The starting design is a nanobody that sits against a loop, a helix and a neighbouring strand of its target, a flavin reductase from Actinomycetes. Every structure and binding effect described here is a computational prediction, not an experimental measurement.

Target sequence: MIVASPRPGSFVHALAEAAASTLSEAGHEVRFHDLYVERFNPVLDPAEAATTRTADESAFTVGADPLTTRHRRELYTADTLVVAHPNWWGKPPAIMAGWIDRVIVAGVAYRLDSAEGEPTCLLRLQRLIVLNTGDTAPERESKVFGDPLSAIWERCIGAYLGDATVERLLASPLSGSSPEQRETWLARARRIAAPG

Starting design: QVQLVESGGGLVQPGGSLRLSCAASGRTSGIVVMNWVRQPPGKGLEWVSGIYWFSGQTVYADSVEGRFTIIRDNDKKMVYLQMTSLKTEDTAVYYCAKDIGDMYDSDIELGSEGQGTQVTVSS

Predicted structure:
Amino acid sequence: MIVASPRPGSFVHALAEAAASTLSEAGHEVRFHDLYVERFNPVLDPAEAATTRTADESAFTVGADPLTTRHRRELYTADTLVVAHPNWWGKPPAIMAGWIDRVIVAGVAYRLDSAEGEPTCLLRLQRLIVLNTGDTAPERESKVFGDPLSAIWERCIGAYLGDATVERLLASPLSGSSPEQRETWLARARRIAAPG
Amino acid sequence: QVQLVESGGGLVQPGGSLRLSCAASGRTSGIVVMNWVRQPPGKGLEWVSGIYWFSGQTVYADSVEGRFTIIRDNDKKMVYLQMTSLKTEDTAVYYCAKDIGDMYDSDIELGSEGQGTQVTVSS
């Protein structure tokens, strides 16, 4: 579980908590990470910029602080990844983008066997769950902006996750939503998180 | 659904301390966040503090940060508000409430709440 919202009381956190609670009740061991609270360093070290990595112990530690190494190891062994963040300019927050850059790396998440070849997934991941908030109605987001978060998570990142299924919730527009609408989004987060 | 019962209110002098309790019963599975809200005399509801049920992350209103501590006990289905350095402006009826959504939203509606507990800070 990876949460990226700067305010602990945000609806992003509520969605993440609903999903985490559901997974825990279903018998999963949930590793809960709030990137802002953990002060996750989003900045790539020069040593991490190499394009070729051996899929061995060095891939987990190259250029990484202990927290980044922990995130790499936890992702490598996870069966389910849940990410929760707002829609900021059609992209994840910078700290989440940095998490992608530093954790979904060659030798940990994928291997590239040739310069022009397709990546081989190294993860055991079966499910990616994406929980987003936004201020643009879903129809306008799709028709006017092309829904770039869907493209990022479901196509760009999803292509590196092997056979993992991708499920996405967009709780939008959040601004001006009623308590009943927010409860509906929480219920959807629980249903998506539930096994089977 | 969920039944919430507040207790522990009373009369204290400024600078004093109280500990409020909230007992949850009924269908407590699916609680996301527990909150303390208060209603000062002649005023509307004011959010005070929240705690996330799974992670244990805490959030405080600026007016109480550093003086109040929210605590949970998931096994006992209990939430507490430890209040210290109490001021006369803390005088209110205190309620616990679940799942009020975005805690930074100024529009507070209580989804489930008890009858409240009166806290009076007076010299």

Numbering runs sequentially along each chain and follows no antibody scheme. The binder's Tyr52 lies between the target's Pro8–Gly9 loop and the helix carrying His13, Ala14 and Glu17. Binder residues Phe54 and Ser55 hydrogen-bond to that glutamate, while the binder's Gln57 reaches target Asp34. Each variant is built on, and compared with, the best design so far, called the template.

## Variant 1

True or false: F54M with Y104H would boost predicted affinity. The binder's Phe54 rests on target Ala20, Ser21, Ser24, Val30 and Phe32, and its Tyr104 on target Arg7 and Gly9.

Result: False; predicted affinity falls sharply, and no reliable pose emerges. Either aromatic ring may supply packing that its replacement cannot.

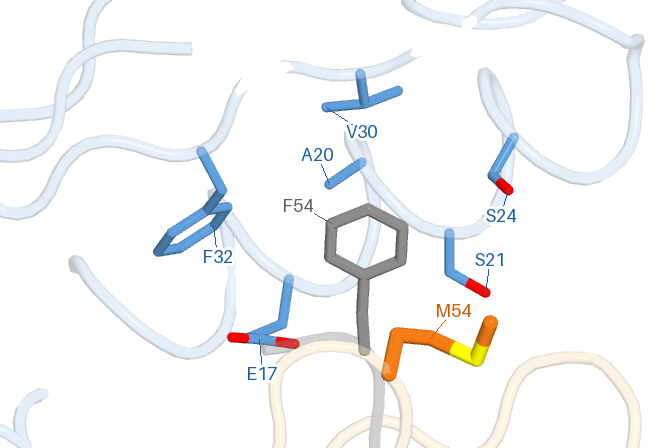
F54M beside target Ala20, Ser24, Val30 and Phe32, with the old side chain gray, the new one orange and target residues blue. Here and below, any dashes link polar atoms that lie close in one sampled model; only those that persist from model to model count as bonds in the text.

## Variant 2

What would you expect G30R and Y104E to do to binding? The binder's Gly30 backbone hydrogen-bonds to target Arg190, and its Tyr104 lies against target Arg7 and Gly9.

Result: They are predicted to strengthen it, and this becomes the template. Binder Glu104 forms a salt bridge with target Arg7, whereas binder Arg30 only grazes target Glu183 and Arg190. The new charge pair is the likelier cause, although the changes are not tested separately.

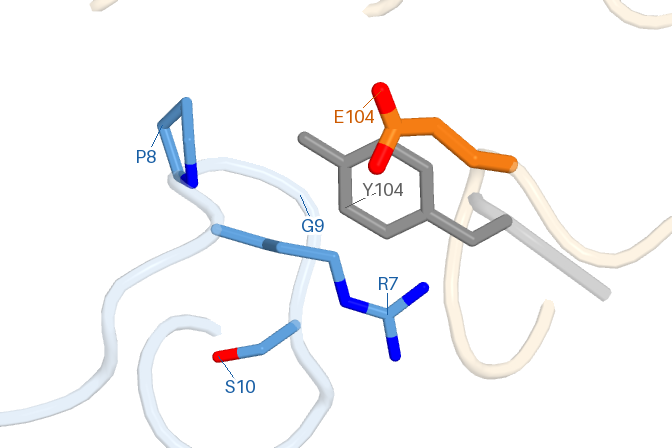
Y104E beside target Arg7, Pro8, Gly9 and Ser10.

## Variant 3

Consider V33I with G101S. The binder's Val33 just brushes target Ala14, and its Gly101 skims target Gly9, Phe11 and Arg182. Does the pair raise, lower or preserve predicted binding?

Result: It lowers predicted binding greatly, leaving the binder's placement uncertain. Such faint contacts do not explain so large a loss.

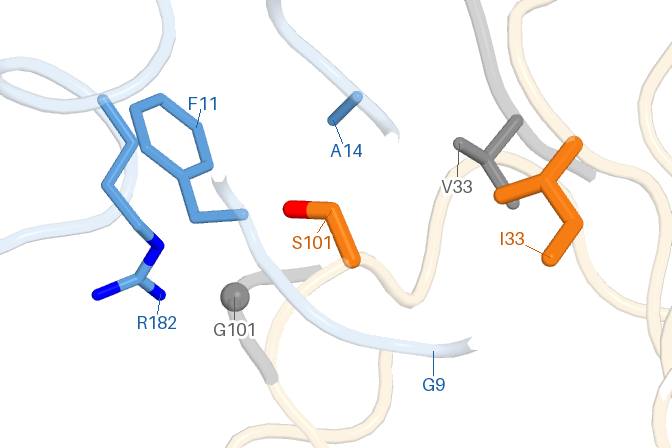
G101S and V33I near target Gly9, Phe11, Ala14 and Arg182.

## Variant 4

Can you tell whether E104R with G111T improves or worsens modelled binding? The binder's Glu104 pairs with target Arg7, and its Gly111 hardly reaches target Pro179.

Result: Modelled binding worsens. Binder Arg104 only grazes target Arg7 and Pro8, and binder Thr111 makes no lasting contact. Replacing a salt bridge with two neighbouring positive charges probably contributes.

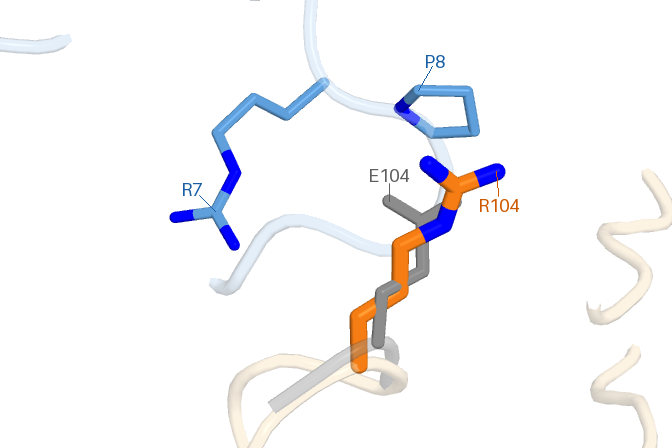
E104R beside target Arg7 and Pro8.

## Variant 5

True or false: V32W with D102Y would increase computed affinity. Binder Val32 nestles against target Ala14, Glu17, Ala18 and Leu186. Binder Asp102 forms a salt bridge with target Arg7 and a hydrogen bond to the target's Phe11 backbone.

Result: False; computed affinity drops steeply, with no dependable pose. Tryptophan may be too bulky against the helix, and tyrosine cannot replace aspartate's charge.

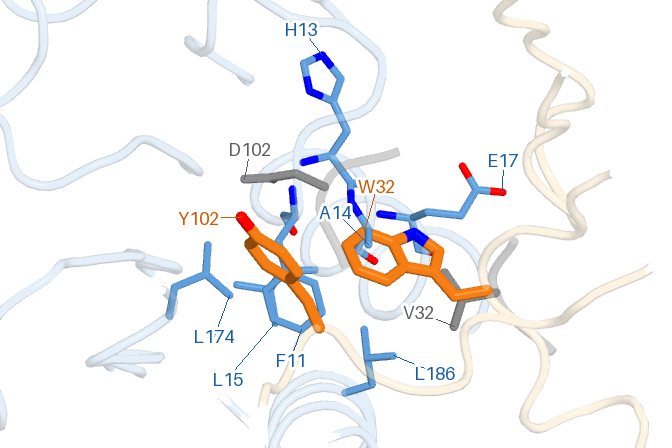
D102Y and V32W near target Phe11, Ala14, Glu17 and Leu186.

## Variant 6

What effect, if any, would you expect from S29R and S55I? Binder Ser29 lightly touches target Arg190, while binder Ser55 hydrogen-bonds to target Glu17 through both backbone and side chain.

Result: Binding is expected to be much weaker, and the binder cannot be placed reliably. Isoleucine has no hydroxyl to offer the glutamate, a plausible cause, though the arginine may also matter.

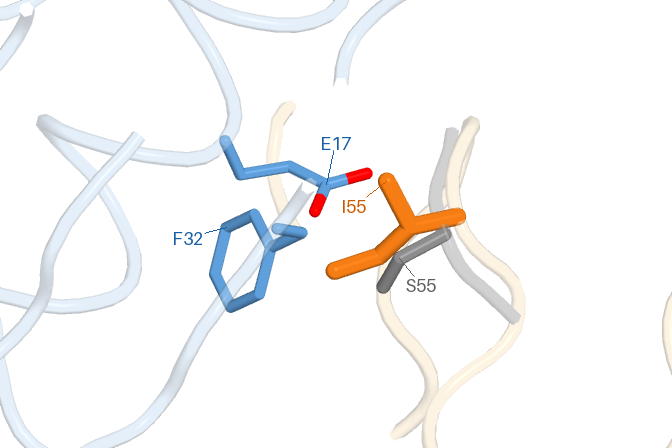
S55I beside target Glu17 and Phe32.

## Variant 7

Consider Y52S with V59N. Binder Tyr52 hydrogen-bonds to the target's Pro8 backbone and lies against target Pro8, His13 and Glu17; binder Val59 touches the same proline. Does predicted binding rise, fall or hold?

Result: Predicted binding falls a long way, and no convincing complex forms. Small polar side chains probably leave the proline and the adjoining helix poorly covered.

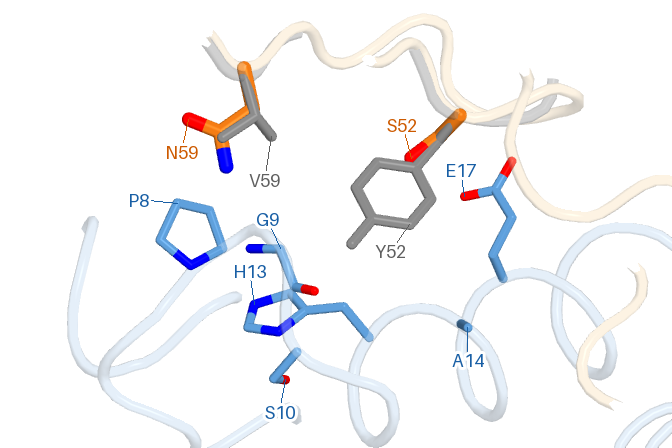
Y52S and V59N near target Pro8, Gly9, His13 and Glu17.

## Variant 8

Do R30G and E104S improve or worsen modelled binding? The binder's Arg30 skims target Glu183 and Arg190, and its Glu104 holds the salt bridge to target Arg7.

Result: They worsen modelled binding. Binder Gly30 regains its backbone hydrogen bond to target Arg190, but binder Ser104 scarcely meets target Arg7. The lost charge pair seems to outweigh the recovered bond.

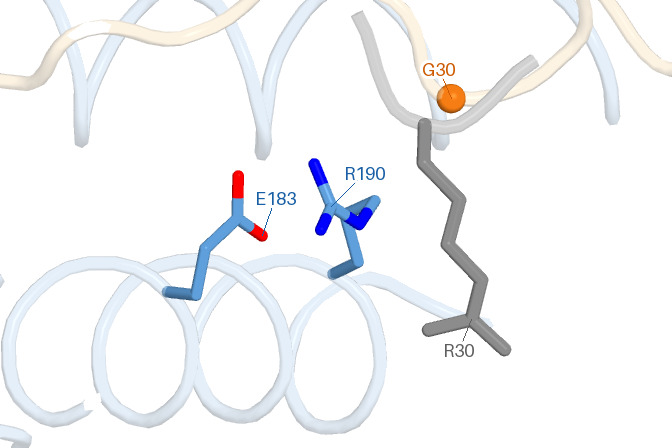
R30G beside target Glu183 and Arg190.

## Variant 9

True or false: Y52W with V59W would boost predicted affinity. The binder's Tyr52 spans target Pro8, His13 and Glu17, while its Val59 rests on target Pro8 alone.

Result: True, predicted affinity goes up, and both changes join the template. Binder Trp52 keeps the hydrogen bond to the target's Pro8 backbone and adds packing against target Gly9 and Ala14. Binder Trp59 covers target Pro8 and Gly9. Broad, flat rings probably suit this loop, where proline offers a nonpolar face and glycine leaves the backbone accessible.

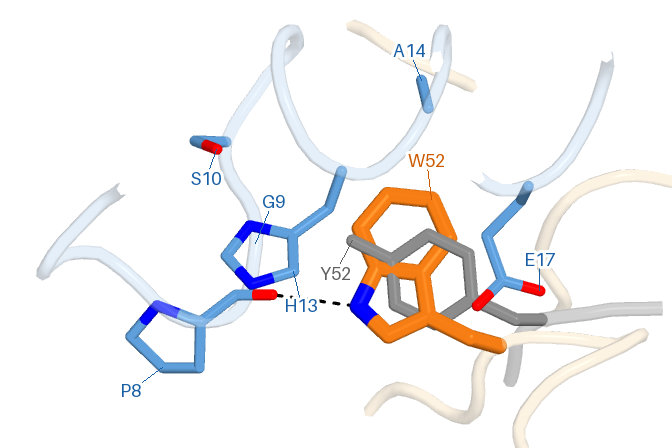
Y52W beside target Pro8, Gly9, His13, Ala14 and Glu17.

## Variant 10

How would you expect S55H and I100N to affect binding? Binder Ser55 hydrogen-bonds to target Glu17 and touches target Phe32; binder Ile100 leans on target Phe11 and Leu186.

Result: They are predicted to weaken it severely, with no trustworthy pose. Histidine may crowd the serine's site, and asparagine is a poor match for a hydrophobic patch.

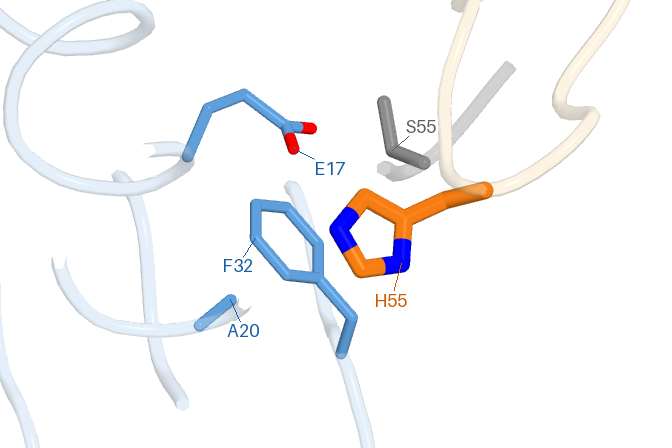
S55H beside target Glu17, Ala20 and Phe32.

## Variant 11

Consider W52H with I100A. The binder's Trp52 bridges the target's loop and helix, and its Ile100 contacts target Phe11 and Leu186. Does the pair raise, lower or preserve computed binding?

Result: It lowers computed binding greatly, and the binder's position is unresolved. Both side chains shrink, so lost nonpolar packing at either site could be responsible.

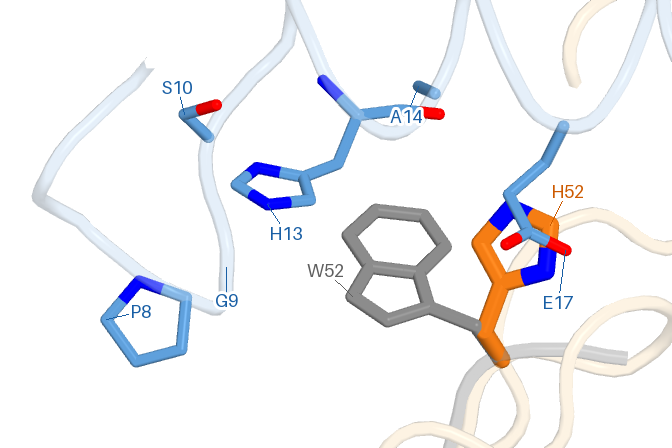
W52H beside target Pro8, Gly9, His13, Ala14 and Glu17.

## Variant 12

Can you tell whether W52Y with M103Y helps or harms predicted binding? Binder Trp52 covers target Pro8, Gly9, His13, Ala14 and Glu17, while binder Met103 only brushes target Arg7.

Result: Predicted binding is far worse. Binder Tyr52 hydrogen-bonds to the backbone of target Pro8 and Ser10 but no longer covers target Gly9 or Ala14, and binder Tyr103 finds no stable partner. Coverage may matter more here than an extra hydrogen bond, though losing the methionine could also contribute.

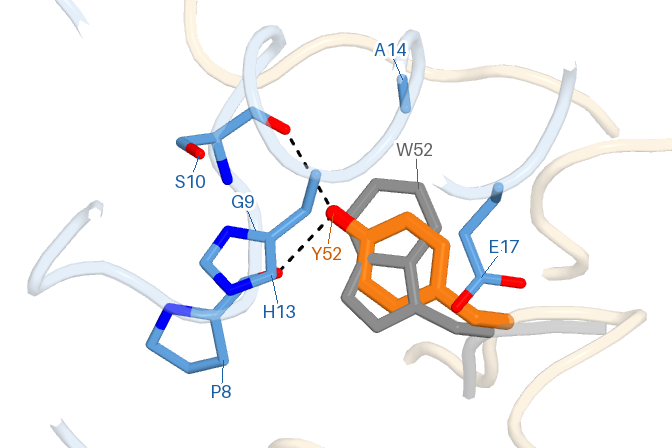
W52Y beside target Pro8, Gly9, Ser10 and Ala14.

## Variant 13

True or false: S55A with W59Y would increase modelled affinity. The binder's Ser55 hydrogen-bonds to target Glu17, and its Trp59 lies over target Pro8 and Gly9.

Result: False; modelled affinity drops sharply, without a reliable pose. Alanine is too small to crowd the site, which points to the missing serine hydroxyl, the smaller ring at binder position 59, or both.

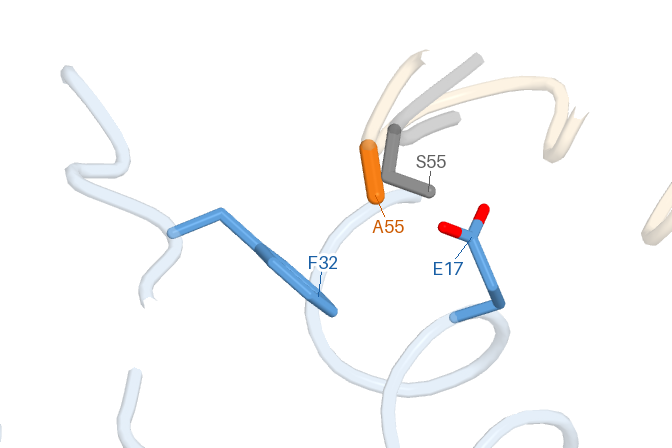
S55A beside target Glu17 and Phe32.

## Variant 14

What would you expect R30S and V32W to do to binding strength? Binder Arg30 touches target Arg190 and hydrogen-bonds to it through the backbone, despite their like charges. Binder Val32 sits against target Ala14 and Glu17.

Result: Expected binding is much weaker. Binder Ser30 makes no lasting contact, and binder Trp32 meets target Leu186 in place of the valine's partners, suggesting that it fits that site poorly. The salt bridge from binder Glu104 to target Arg7, absent in the current template, reappears without rescuing the variant.

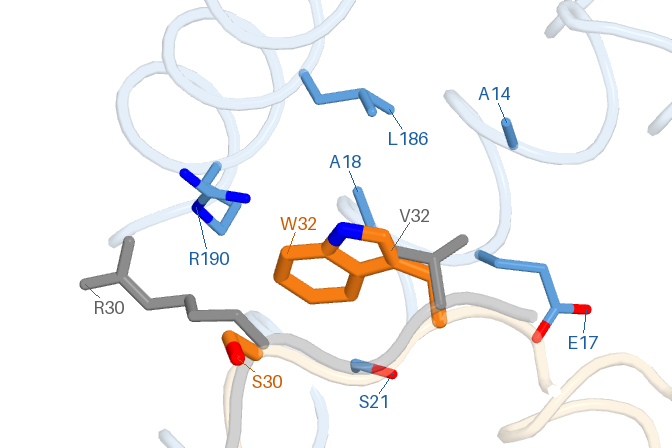
V32W and R30S near target Ala14, Glu17, Leu186 and Arg190.

## Variant 15

Consider R30G with G101T. The binder's Arg30 lies against target Arg190, and its Gly101 just reaches target Arg182. Does predicted binding rise, fall or hold?

Result: Predicted binding rises, and this becomes the template. Binder Gly30 keeps the backbone hydrogen bond to target Arg190 without the like charge. Binder Thr101 lightly touches target Gly9, Ser10, Phe11 and Ala14, and binder Asp102 gains a backbone-to-backbone hydrogen bond with target Gly9. Reduced repulsion, a better-seated binder loop, or both may explain the gain.

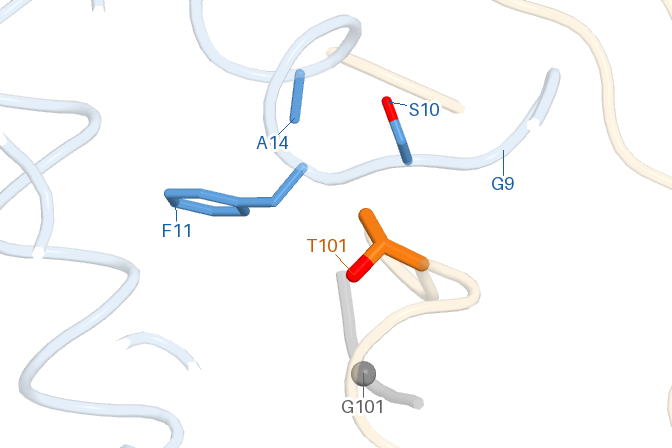
G101T beside target Gly9, Ser10, Phe11 and Ala14.

## Variant 16

Do S55N and D102K improve or worsen computed binding? Binder Ser55 engages target Glu17 and Phe32, while binder Asp102 lies backbone to backbone with target Gly9.

Result: They worsen computed binding greatly, and no dependable pose emerges. Asparagine can donate hydrogen bonds, but perhaps not with serine's geometry. Lysine may also be unwelcome near target Arg7 and Arg182.

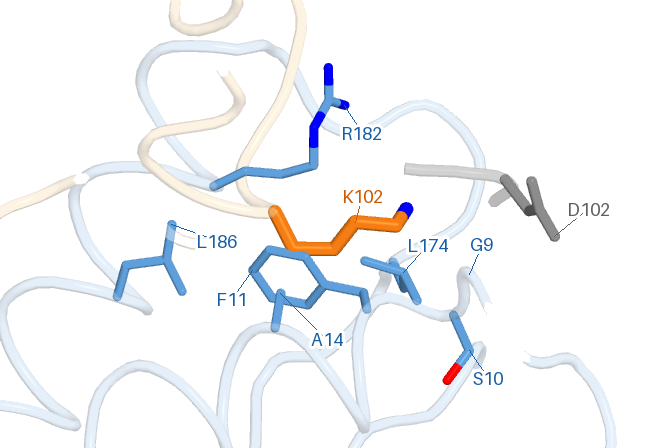
D102K near target Gly9, Phe11, Leu174 and Arg182.

## Variant 17

True or false: W52Y with E104Y would boost predicted affinity. The binder's Trp52 spans the target's loop and helix, while its Glu104 now only grazes target Ser175.

Result: False; predicted affinity falls steeply. Binder Tyr104 rests on target Arg7 and Gly9, but binder Tyr52 covers only target His13 and Glu17, despite hydrogen-bonding to the loop. Binder Asp102 also loses its backbone bond to target Gly9. As in variant 12, reduced coverage at binder position 52 is a likely contributor.

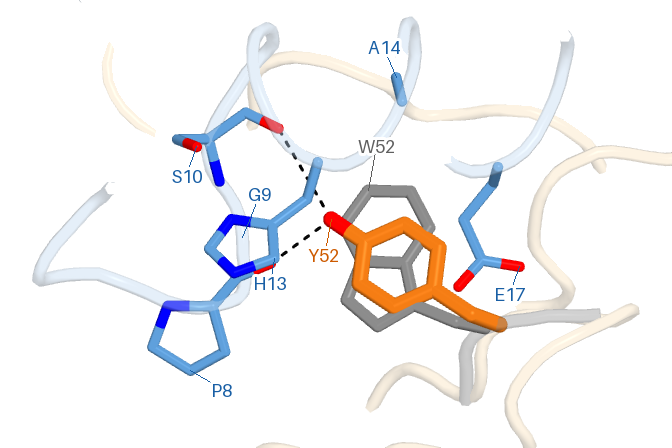
W52Y beside target Pro8, Ser10, His13 and Glu17.

## Variant 18

What effect, if any, would you expect from Q57H and E104V? The binder's Gln57 touches and hydrogen-bonds to target Asp34, and its Glu104 skims target Ser175.

Result: Binding is expected to weaken, so the template stays. Binder His57 leans on target Phe32 and makes no bond to target Asp34, while binder Val104 has no persistent contact. The lost hydrogen bond or the lost negative charge may be responsible.

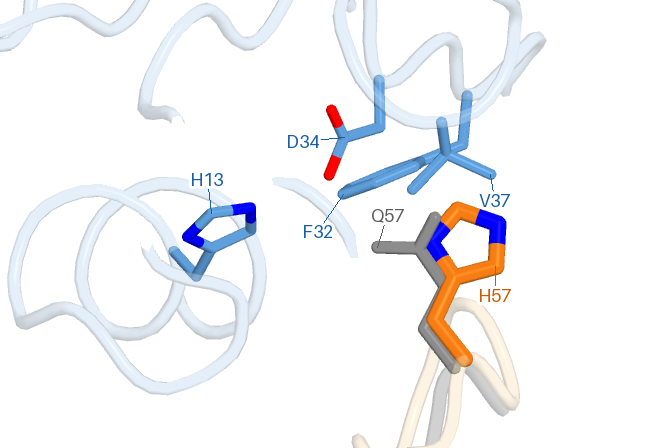
Q57H beside target His13, Phe32, Asp34 and Val37.

## What the target wants

The best design is variant 15, which carries Y52W, V59W, G101T and Y104E and is predicted to bind far better than the start, with a confidently modelled interface.

Final design: QVQLVESGGGLVQPGGSLRLSCAASGRTSGIVVMNWVRQPPGKGLEWVSGIWWFSGQTWYADSVEGRFTIIRDNDKKMVYLQMTSLKTEDTAVYYCAKDITDMEDSDIELGSEGQGTQVTVSS

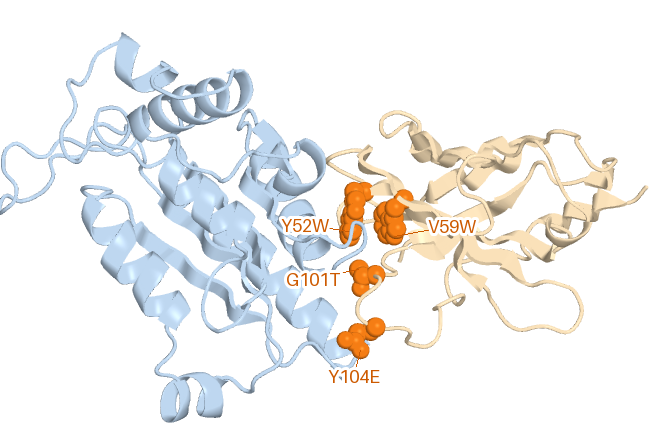
The whole final complex, with the target pale blue, the binder pale orange and side chains that differ from the start as orange spheres.

Because the changes come in pairs, preferences at single positions are inferences. The predictions favor tryptophans at binder positions 52 and 59, which together cover the target's Pro8–Gly9 loop and the adjoining helix. They favor keeping the binder's Phe54 against target Ala20, Val30 and Phe32, its Ser55 bonded to target Glu17, and its Gln57 bonded to target Asp34.

Around this core, the predictions favor a binder with compact Val32, hydrophobic Ile100, and Gly30 together with Thr101. They also favor acidic side chains at binder positions 102 and 104, although their salt bridges to target Arg7 do not persist in the final model. The binder changes to avoid are smaller residues at 52 and 59, tryptophan at 32, positive charge at 102 or 104, and replacement of the small hydroxyl side chain at 55.